# A nanobody on the β-sheet of ribosomal protein bS6

The starting design was a nanobody (VHH) set against small ribosomal subunit protein bS6 from a Candidatus Saccharibacteria bacterium. All structures and binding effects described here came from prediction rather than experiment.

Target sequence: MNKYELAVLYHPDLEVDLDKGEMRVKKIIDDNKGKIVDTDIWGKKKLAYPINKLESAVYVFYTVELNPTVLAKIEATLNITDEVIRYLIVKIDEKEQAKIKELKETAEKKKAQQVTENTQAQEETEE

Starting nanobody: QVQLVESGGGSVQAGGSLRLSCVASGDTFSINVYGWFRQAPGKEREGVAALLPKLGGAYYADSVKGRFTVSLDNAKNTVYLQMNSLKPEDTALYYCAASSSLRAFHLPTEDYDYWGQGTQVTVSA

Predicted complex (target, then binder):
């Protein structure tokens, strides 16, 4: 099981009936023994360019756990799902995320130490 | 390994327009979000607009909604920020940024992996 980000752009008419679209996507994930871990509903937003003559979509971002072997089947099913005008599945690389977090934490510690040293030197000068 | 280079900044009177460009090079296929940020002197860097290059989605901060438009030329790997009806409060150093994470579409600075050098925009009253 790997973690993935799944962005779905639903047909804009689903703004008032989003449960319909989300139930279809949930079924696709569940039928492939996946799990939706998190859902972030952004709502109806403009598109940077028209898609199928549509100028907006309902944006929903999911975090999902999937076996990598089912990705092709899930994508094939999403491609024929009328409620979904576009989607993207991106693997979450937990090792890369942990590495980035470690680098950020080290940088914050260096900044905190530098501020402390500058404060001590400034206090000594003002004495 | 992505490099971002902004251009198109300058000085303009209030009510004017400018178009910023950001040329991406390197591993651009790994980019899933482009963002535009700005930082005025003495203020925190803030998100302005985001674009999903593979999905076509766009997002705007409330302060620029209706005035700014983000777009992409995939053939040139170039992201644009069209800024119309500019106000003095839009004066800032504007940064192009990129991320492989779809969560960066929310414009949190910590989710962006690559940053350009910035281009100055100055709007006079």
């Amino acid at each position: 099981m790997n973690k993935y980000e799944l962005a779905v752009l639903y047909h804009p008419d689903l703004e008032v009936d989003l449960d319909k679209g989300e139930m279809r996507v949930k079924k696709i994930i569940d039928d492939n023994k996946g799990k939706i871990v998190d859902t972030d509903i952004w709502g109806k937003k403009k598109l940077a360019y028209p898609i199928n003559k549509l100028e907006s979509a309902v944006y929903v971002f999911y975090t999902v756990e999937l076996n990598p072997t089912v990705l092709a089947k899930i994508e094939a099913t999403l491609n024929i799902t009328d409620e979904v005008i576009r989607y993207l599945i991106v693997k979450i690389d937990e090792k890369e995320q942990a590495k980035i977090k470690e680098l950020k934490e080290t940088a914050e510690k260096k900044k905190a130490q530098q501020v402390t040293e500058n404060t001590q030197a400034q206090e000594e000068t003002e004495e | 390994q992505v490099q971002l280079v902004e251009s198109g900044g300058g000085s303009v009177q209030a009510g004017g327009s400018l178009r910023l460009s950001c040329v991406a090079s390197g591993d651009t296929f790994s980019i899933n979000v482009y963002g535009w940020f700005r930082q005025a002197p003495g203020k925190e860097r803030e998100g302005v607009a985001a674009l999903l290059p593979k999905l076509g989605g766009a997002y705007y901060a409330d302060s620029v909604k209706g005035r700014f438009t983000v777009s992409l030329d995939n053939a040139k790997n170039t992201v644009y920020l069209q800024m119309n009806s500019l106000k003095p409060e839009d004066t800032a150093l504007y940064y192009c940024a990129a991320s492989s994470s779809l969560r960066a579409f929310h414009l949190p600075t910590e989710d962006y992996d690559y940053w350009g050098q910035g281009t100055q925009v100055t709007v006079s009253a």

Residues are numbered sequentially along each chain, not by an antibody scheme. The nanobody lay across the target's β-sheet. In CDR3, Leu102 and Phe105 covered a patch including target Trp42, Phe61 and Val90, while Ser101, Arg103 and His106 met the acidic target residues Glu5, Asp38 and Asp40. CDR2 reached target Leu88 and the loop around Ala48.

## The sheet and its neighbouring loop

The first variant, Asn32→Trp + Gly57→Asp, had stronger predicted binding than the start. Both original residues had only grazed the target. In CDR1, Trp32 now packed on target Val90; in CDR2, Asp57 hydrogen-bonded to target Tyr59 and the backbone of Ala48, although binder Gly56 lost its own bond to Ala48. Either mutation could have supplied the gain, and both entered the running best.

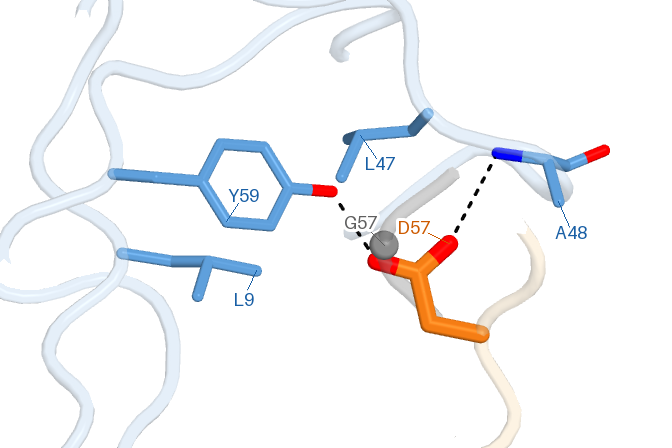
Gly57→Asp near target Leu47, Ala48 and Tyr59, with the old side chain gray, the new one orange and target residues blue. Only one of the repeated predictions is pictured each time, with dashes for its possible hydrogen bonds; only those that persist from model to model count as bonds in the text.

Leu102→Val in CDR3 weakened predicted binding. Valine kept the contacts with target Glu5 and Phe61 but lost those with Leu88 and Val90, probably because it was too short to span this hydrophobic patch. Leucine stayed.

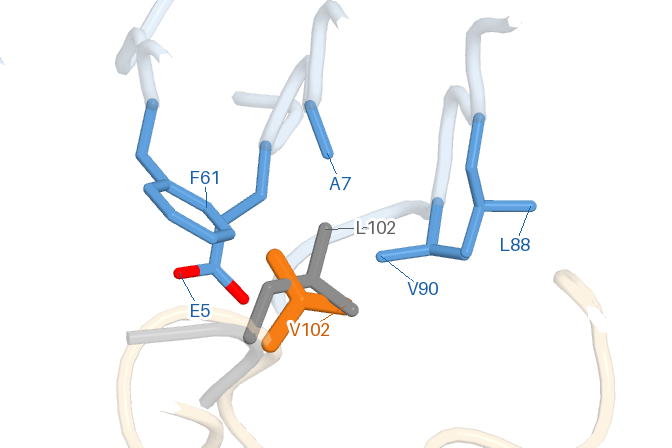
Leu102→Val among target Glu5, Phe61, Leu88 and Val90.

Tyr59→Trp + Tyr114→Met was less likely to bind, by the model. The binder's Tyr59 had rested on target Trp42, whereas the larger indole lay against Lys45 instead. In CDR3, Met114 gave up the tyrosine's faint contact with target Glu96 and Ile100. The two effects could not be separated, and neither mutation was kept.

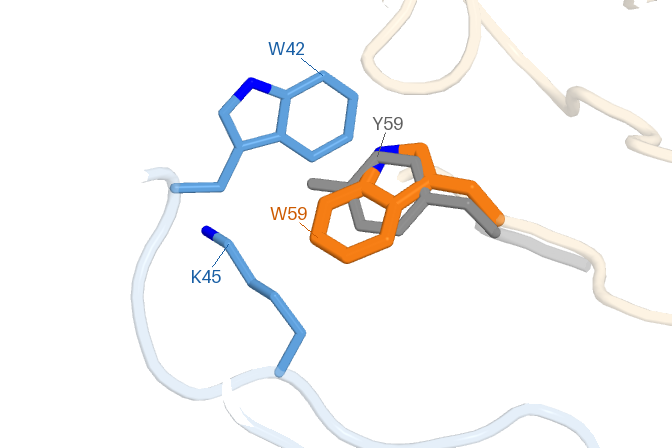
Binder Tyr59→Trp beside target Trp42 and Lys45.

## The helix and the margins of the site

With Asp113→Val in CDR3, predicted binding grew stronger. Aspartate had packed only on target Ile100, while valine also reached Lys99 and Leu103 on the same helix. A nonpolar group likely suited this surface better than a carboxylate, which is costly to strip of water. Val113 joined the running best.

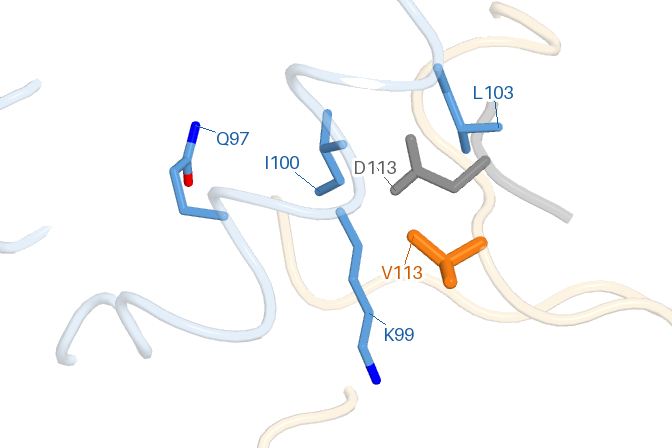
Asp113→Val against target Lys99, Ile100 and Leu103.

Gly56→Ala in CDR2 left predicted binding essentially unchanged. Both residues merely brushed target Tyr49, so the added methyl apparently found little to grip. Glycine was retained.

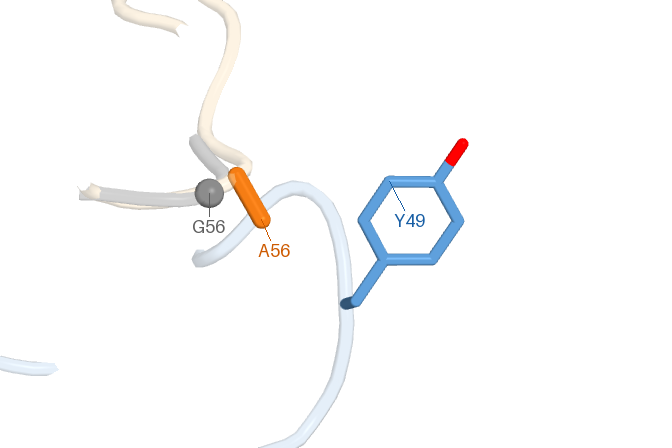
Gly56→Ala next to target Tyr49.

For His106→Met + Glu110→Phe, predicted binding was much weaker. Methionine kept histidine's packing on target Trp42 and Phe61 and added Tyr59, but binder Tyr59 and Phe105 both slipped off Trp42. On the helix, Phe110 held target Ala107 while losing glutamate's contact with Lys104. Poorer coverage of Trp42 or the lost negative charge near lysine may have mattered. The pair was dropped.

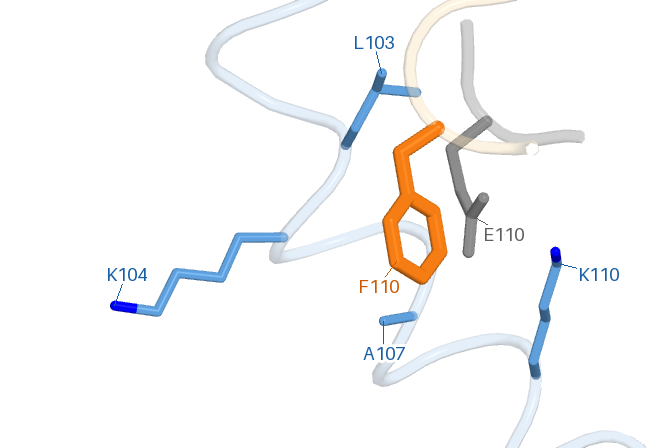
Glu110→Phe near target Leu103, Lys104 and Ala107.

Leu52→Arg + Ser100→Leu also made the design far less likely to bind, by the model. Leu52 in CDR2 had skimmed target Leu88, and Ser100 in CDR3 had sat against target Glu96. The variant could not be placed reliably on the target, so its contacts offered no explanation. Crowding by either larger side chain was possible, and both were discarded.

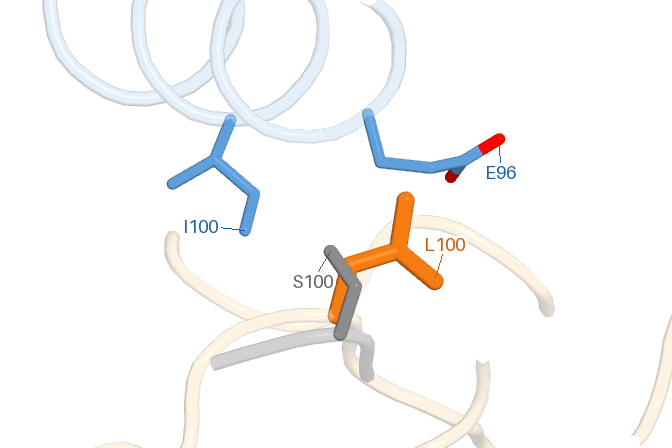
Ser100→Leu near target Glu96 and Ile100, with the variant laid onto the earlier design's pose.

## The aromatic patch and its acidic border

Arg103→Lys made no clear difference to predicted binding. Arginine had formed salt bridges with target Glu5, Asp38 and Asp40 and hydrogen bonds to Thr63 and the Phe61 backbone. Lysine kept only the Asp38 bridge and packing on Phe61, suggesting that a positive charge here mattered more than the full network. The running best kept arginine.

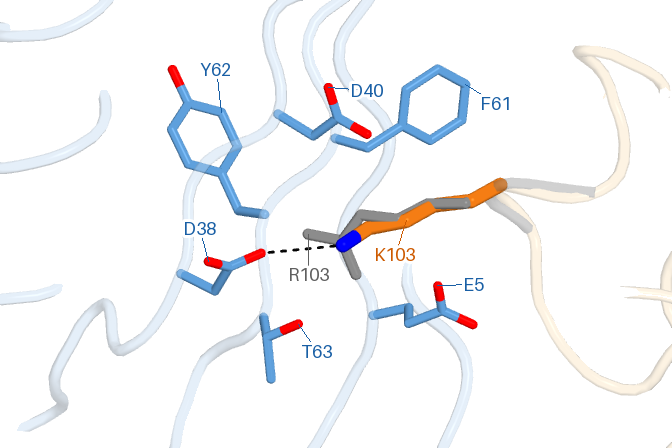
Arg103→Lys facing target Glu5, Asp38, Asp40, Phe61 and Thr63.

Predicted binding was far weaker after Tyr59→Phe + Phe105→Tyr, which removed one hydroxyl and added another. Both binder rings had packed on target Trp42. Now Phe59 made no lasting contact, Tyr105 lay on target Tyr59 instead, and binder Arg103 lost its hydrogen bonds to target Thr63 and the Phe61 backbone. Neither mutation was carried forward.

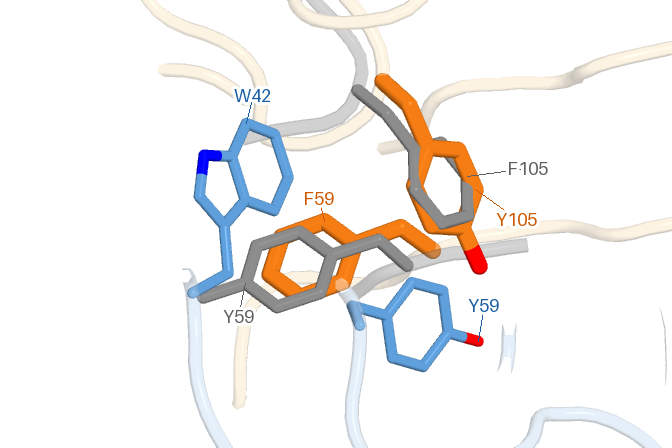
Binder Tyr59→Phe + Phe105→Tyr around target Trp42 and Tyr59.

Leu102→Val, repeated now that Val113 was present, gave much weaker predicted binding. Valine again lost target Leu88 and Val90, and a new contact with Trp42 evidently did not compensate. Binder Tyr59 also left Trp42. Leucine again stayed.

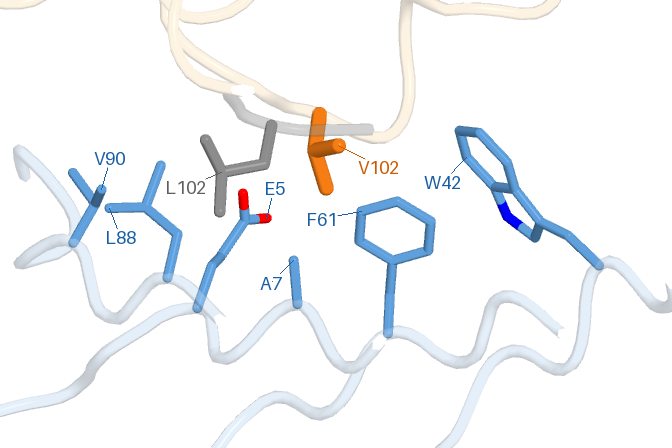
Leu102→Val with target Trp42, Phe61, Leu88 and Val90.

His106→Arg made the nanobody more likely to bind, by the model. In the running best, histidine had only packed on target Trp42 and Phe61. Arginine preserved both contacts and added a salt bridge to Asp40, a plausible benefit of a long, charged side chain where aromatic and acidic surfaces meet. In CDR2, Asp57, Ala58 and Tyr59 also engaged target Lys45. Arg106 was adopted.

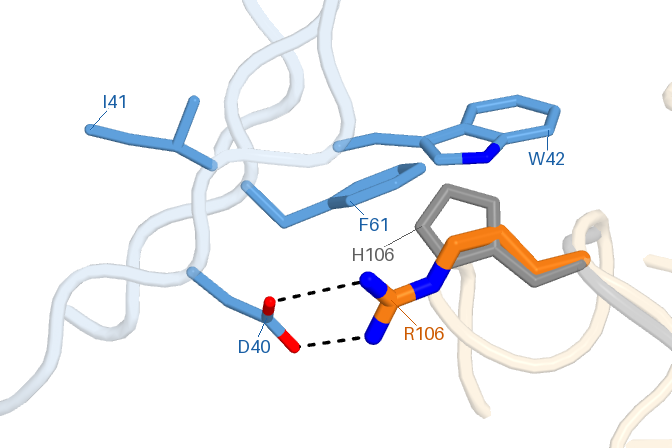
His106→Arg beside target Asp40, Trp42 and Phe61.

Leu102→Ser + Phe105→His was predicted to bind far more weakly. Ser102 still hydrogen-bonded to target Glu5 and touched the aromatic patch but abandoned Leu88 and Val90. His105 retained target Trp42 while losing phenylalanine's contacts with Lys45 and Tyr59. Two more polar residues probably served this hydrophobic surface poorly, though their separate costs were unknown. Both were rejected.

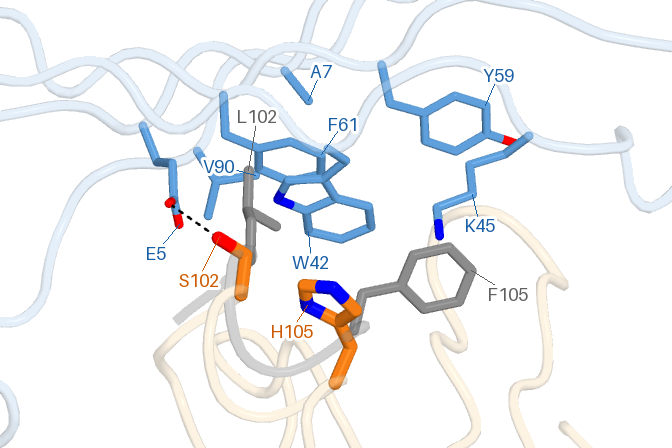
Leu102→Ser + Phe105→His over target Glu5, Trp42, Tyr59, Phe61 and Val90.

Tyr59→Phe alone left predicted binding about the same, and tyrosine was retained. Either ring packed on target Trp42 and Lys45, so the hydroxyl appeared dispensable. This cast suspicion on Phe105→Tyr in the earlier pair, although Arg106 had since changed the background.

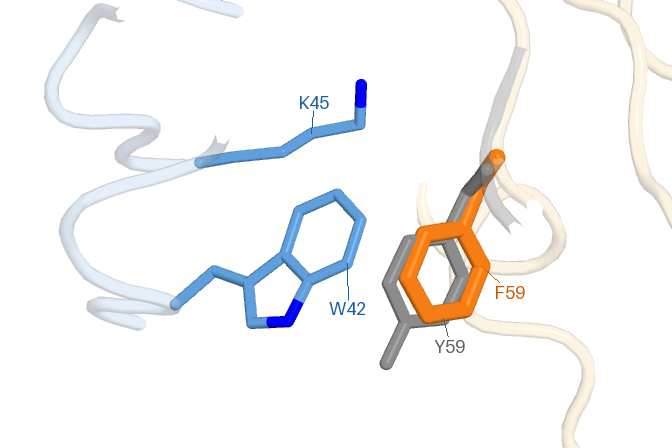
Binder Tyr59→Phe against target Trp42 and Lys45.

## Where the sheet meets the helix

The CDR3 pair Ser101→Asp + Tyr112→Phe weakened predicted binding and was not kept. Serine's hydrogen bond to target Glu5 gave way to two carboxylates close together, while either ring at 112 scarcely reached target Leu103. Charge repulsion was the likelier cause, though it was not tested alone.

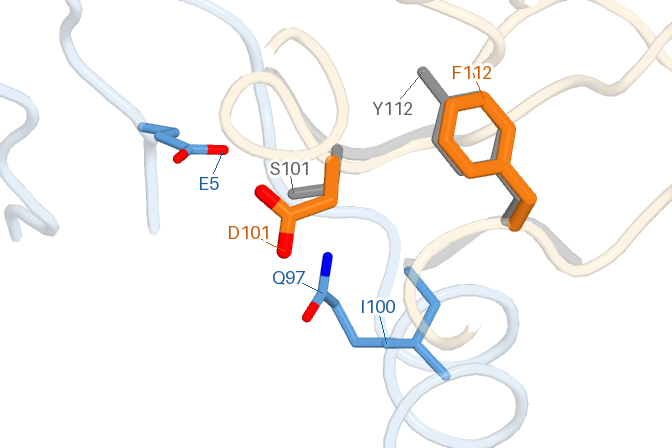
Ser101→Asp + Tyr112→Phe with target Glu5, Gln97 and Ile100.

Ser100→Asn was less likely to bind, by the model. Serine had packed on target Glu96, but asparagine made only glancing contacts there and nearby. Binder Asp111, Val113 and Tyr114 lost contacts with target Lys104, Lys99 and Glu96, respectively. The larger side chain may have unsettled CDR3 along the helix, and serine remained.

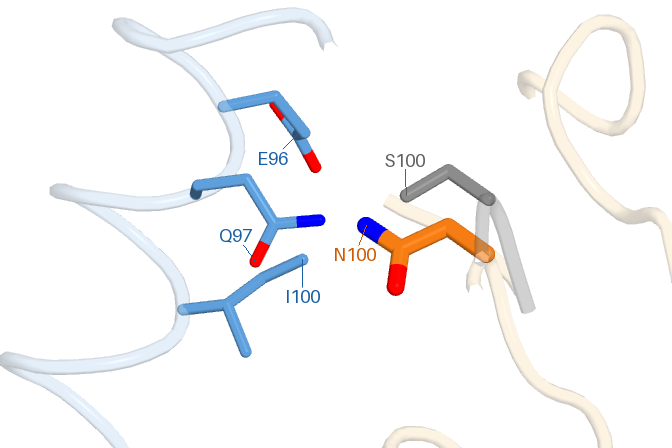
Ser100→Asn near target Glu96, Gln97 and Ile100.

## The edge of the sheet

Arg106→Lys had little effect on predicted binding. Lysine reproduced the salt bridge to target Asp40 and the packing on Trp42 and Phe61, so either long cation seemed to fit. Arginine remained in the running best.

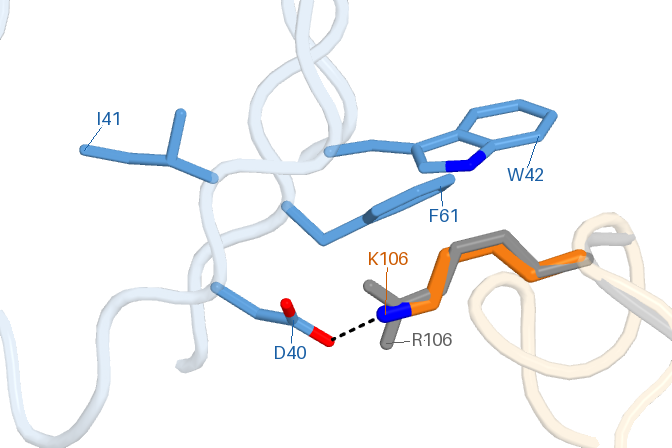
Arg106→Lys beside target Asp40, Trp42 and Phe61.

## The whole interface

The best design carried Asn32→Trp + Gly57→Asp + His106→Arg + Asp113→Val. Its interface was confidently modelled, and its predicted binding was much stronger than the starting design's.

Final nanobody: QVQLVESGGGSVQAGGSLRLSCVASGDTFSIWVYGWFRQAPGKEREGVAALLPKLGDAYYADSVKGRFTVSLDNAKNTVYLQMNSLKPEDTALYYCAASSSLRAFRLPTEDYVYWGQGTQVTVSA

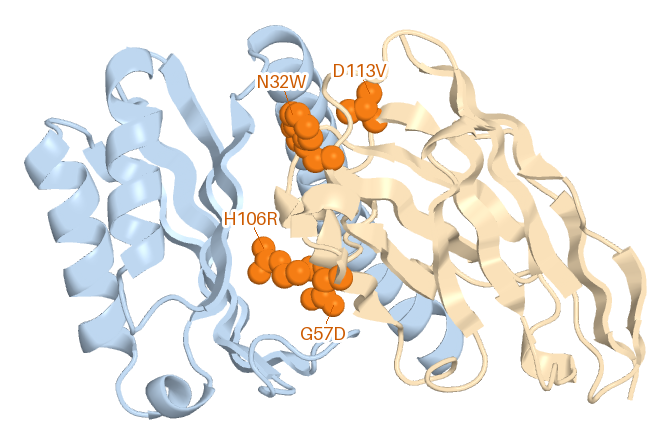
The final complex, with the target pale blue, the binder pale orange and side chains that differ from the start as orange spheres.

The predictions favored a hydrophobic centre bordered by complementary charges. On the binder, that meant leucine at 102 to reach target Leu88 and Val90, phenylalanine at 105 and tyrosine or phenylalanine at 59 against target Trp42, and arginine or lysine at 103 and 106 facing the target's acidic residues. Along the target helix, they favored nonpolar valine at 113 and small serine at 100, with Ser101 bonding to target Glu5 nearby. Trp32 and Asp57 were supported only as a pair.

The clearest changes to avoid were shortening binder residue 102 and enlarging residue 100. With less certainty, because they came in paired mutations, the predictions also disfavored a more polar ring at 105 and a negative charge beside target Glu5.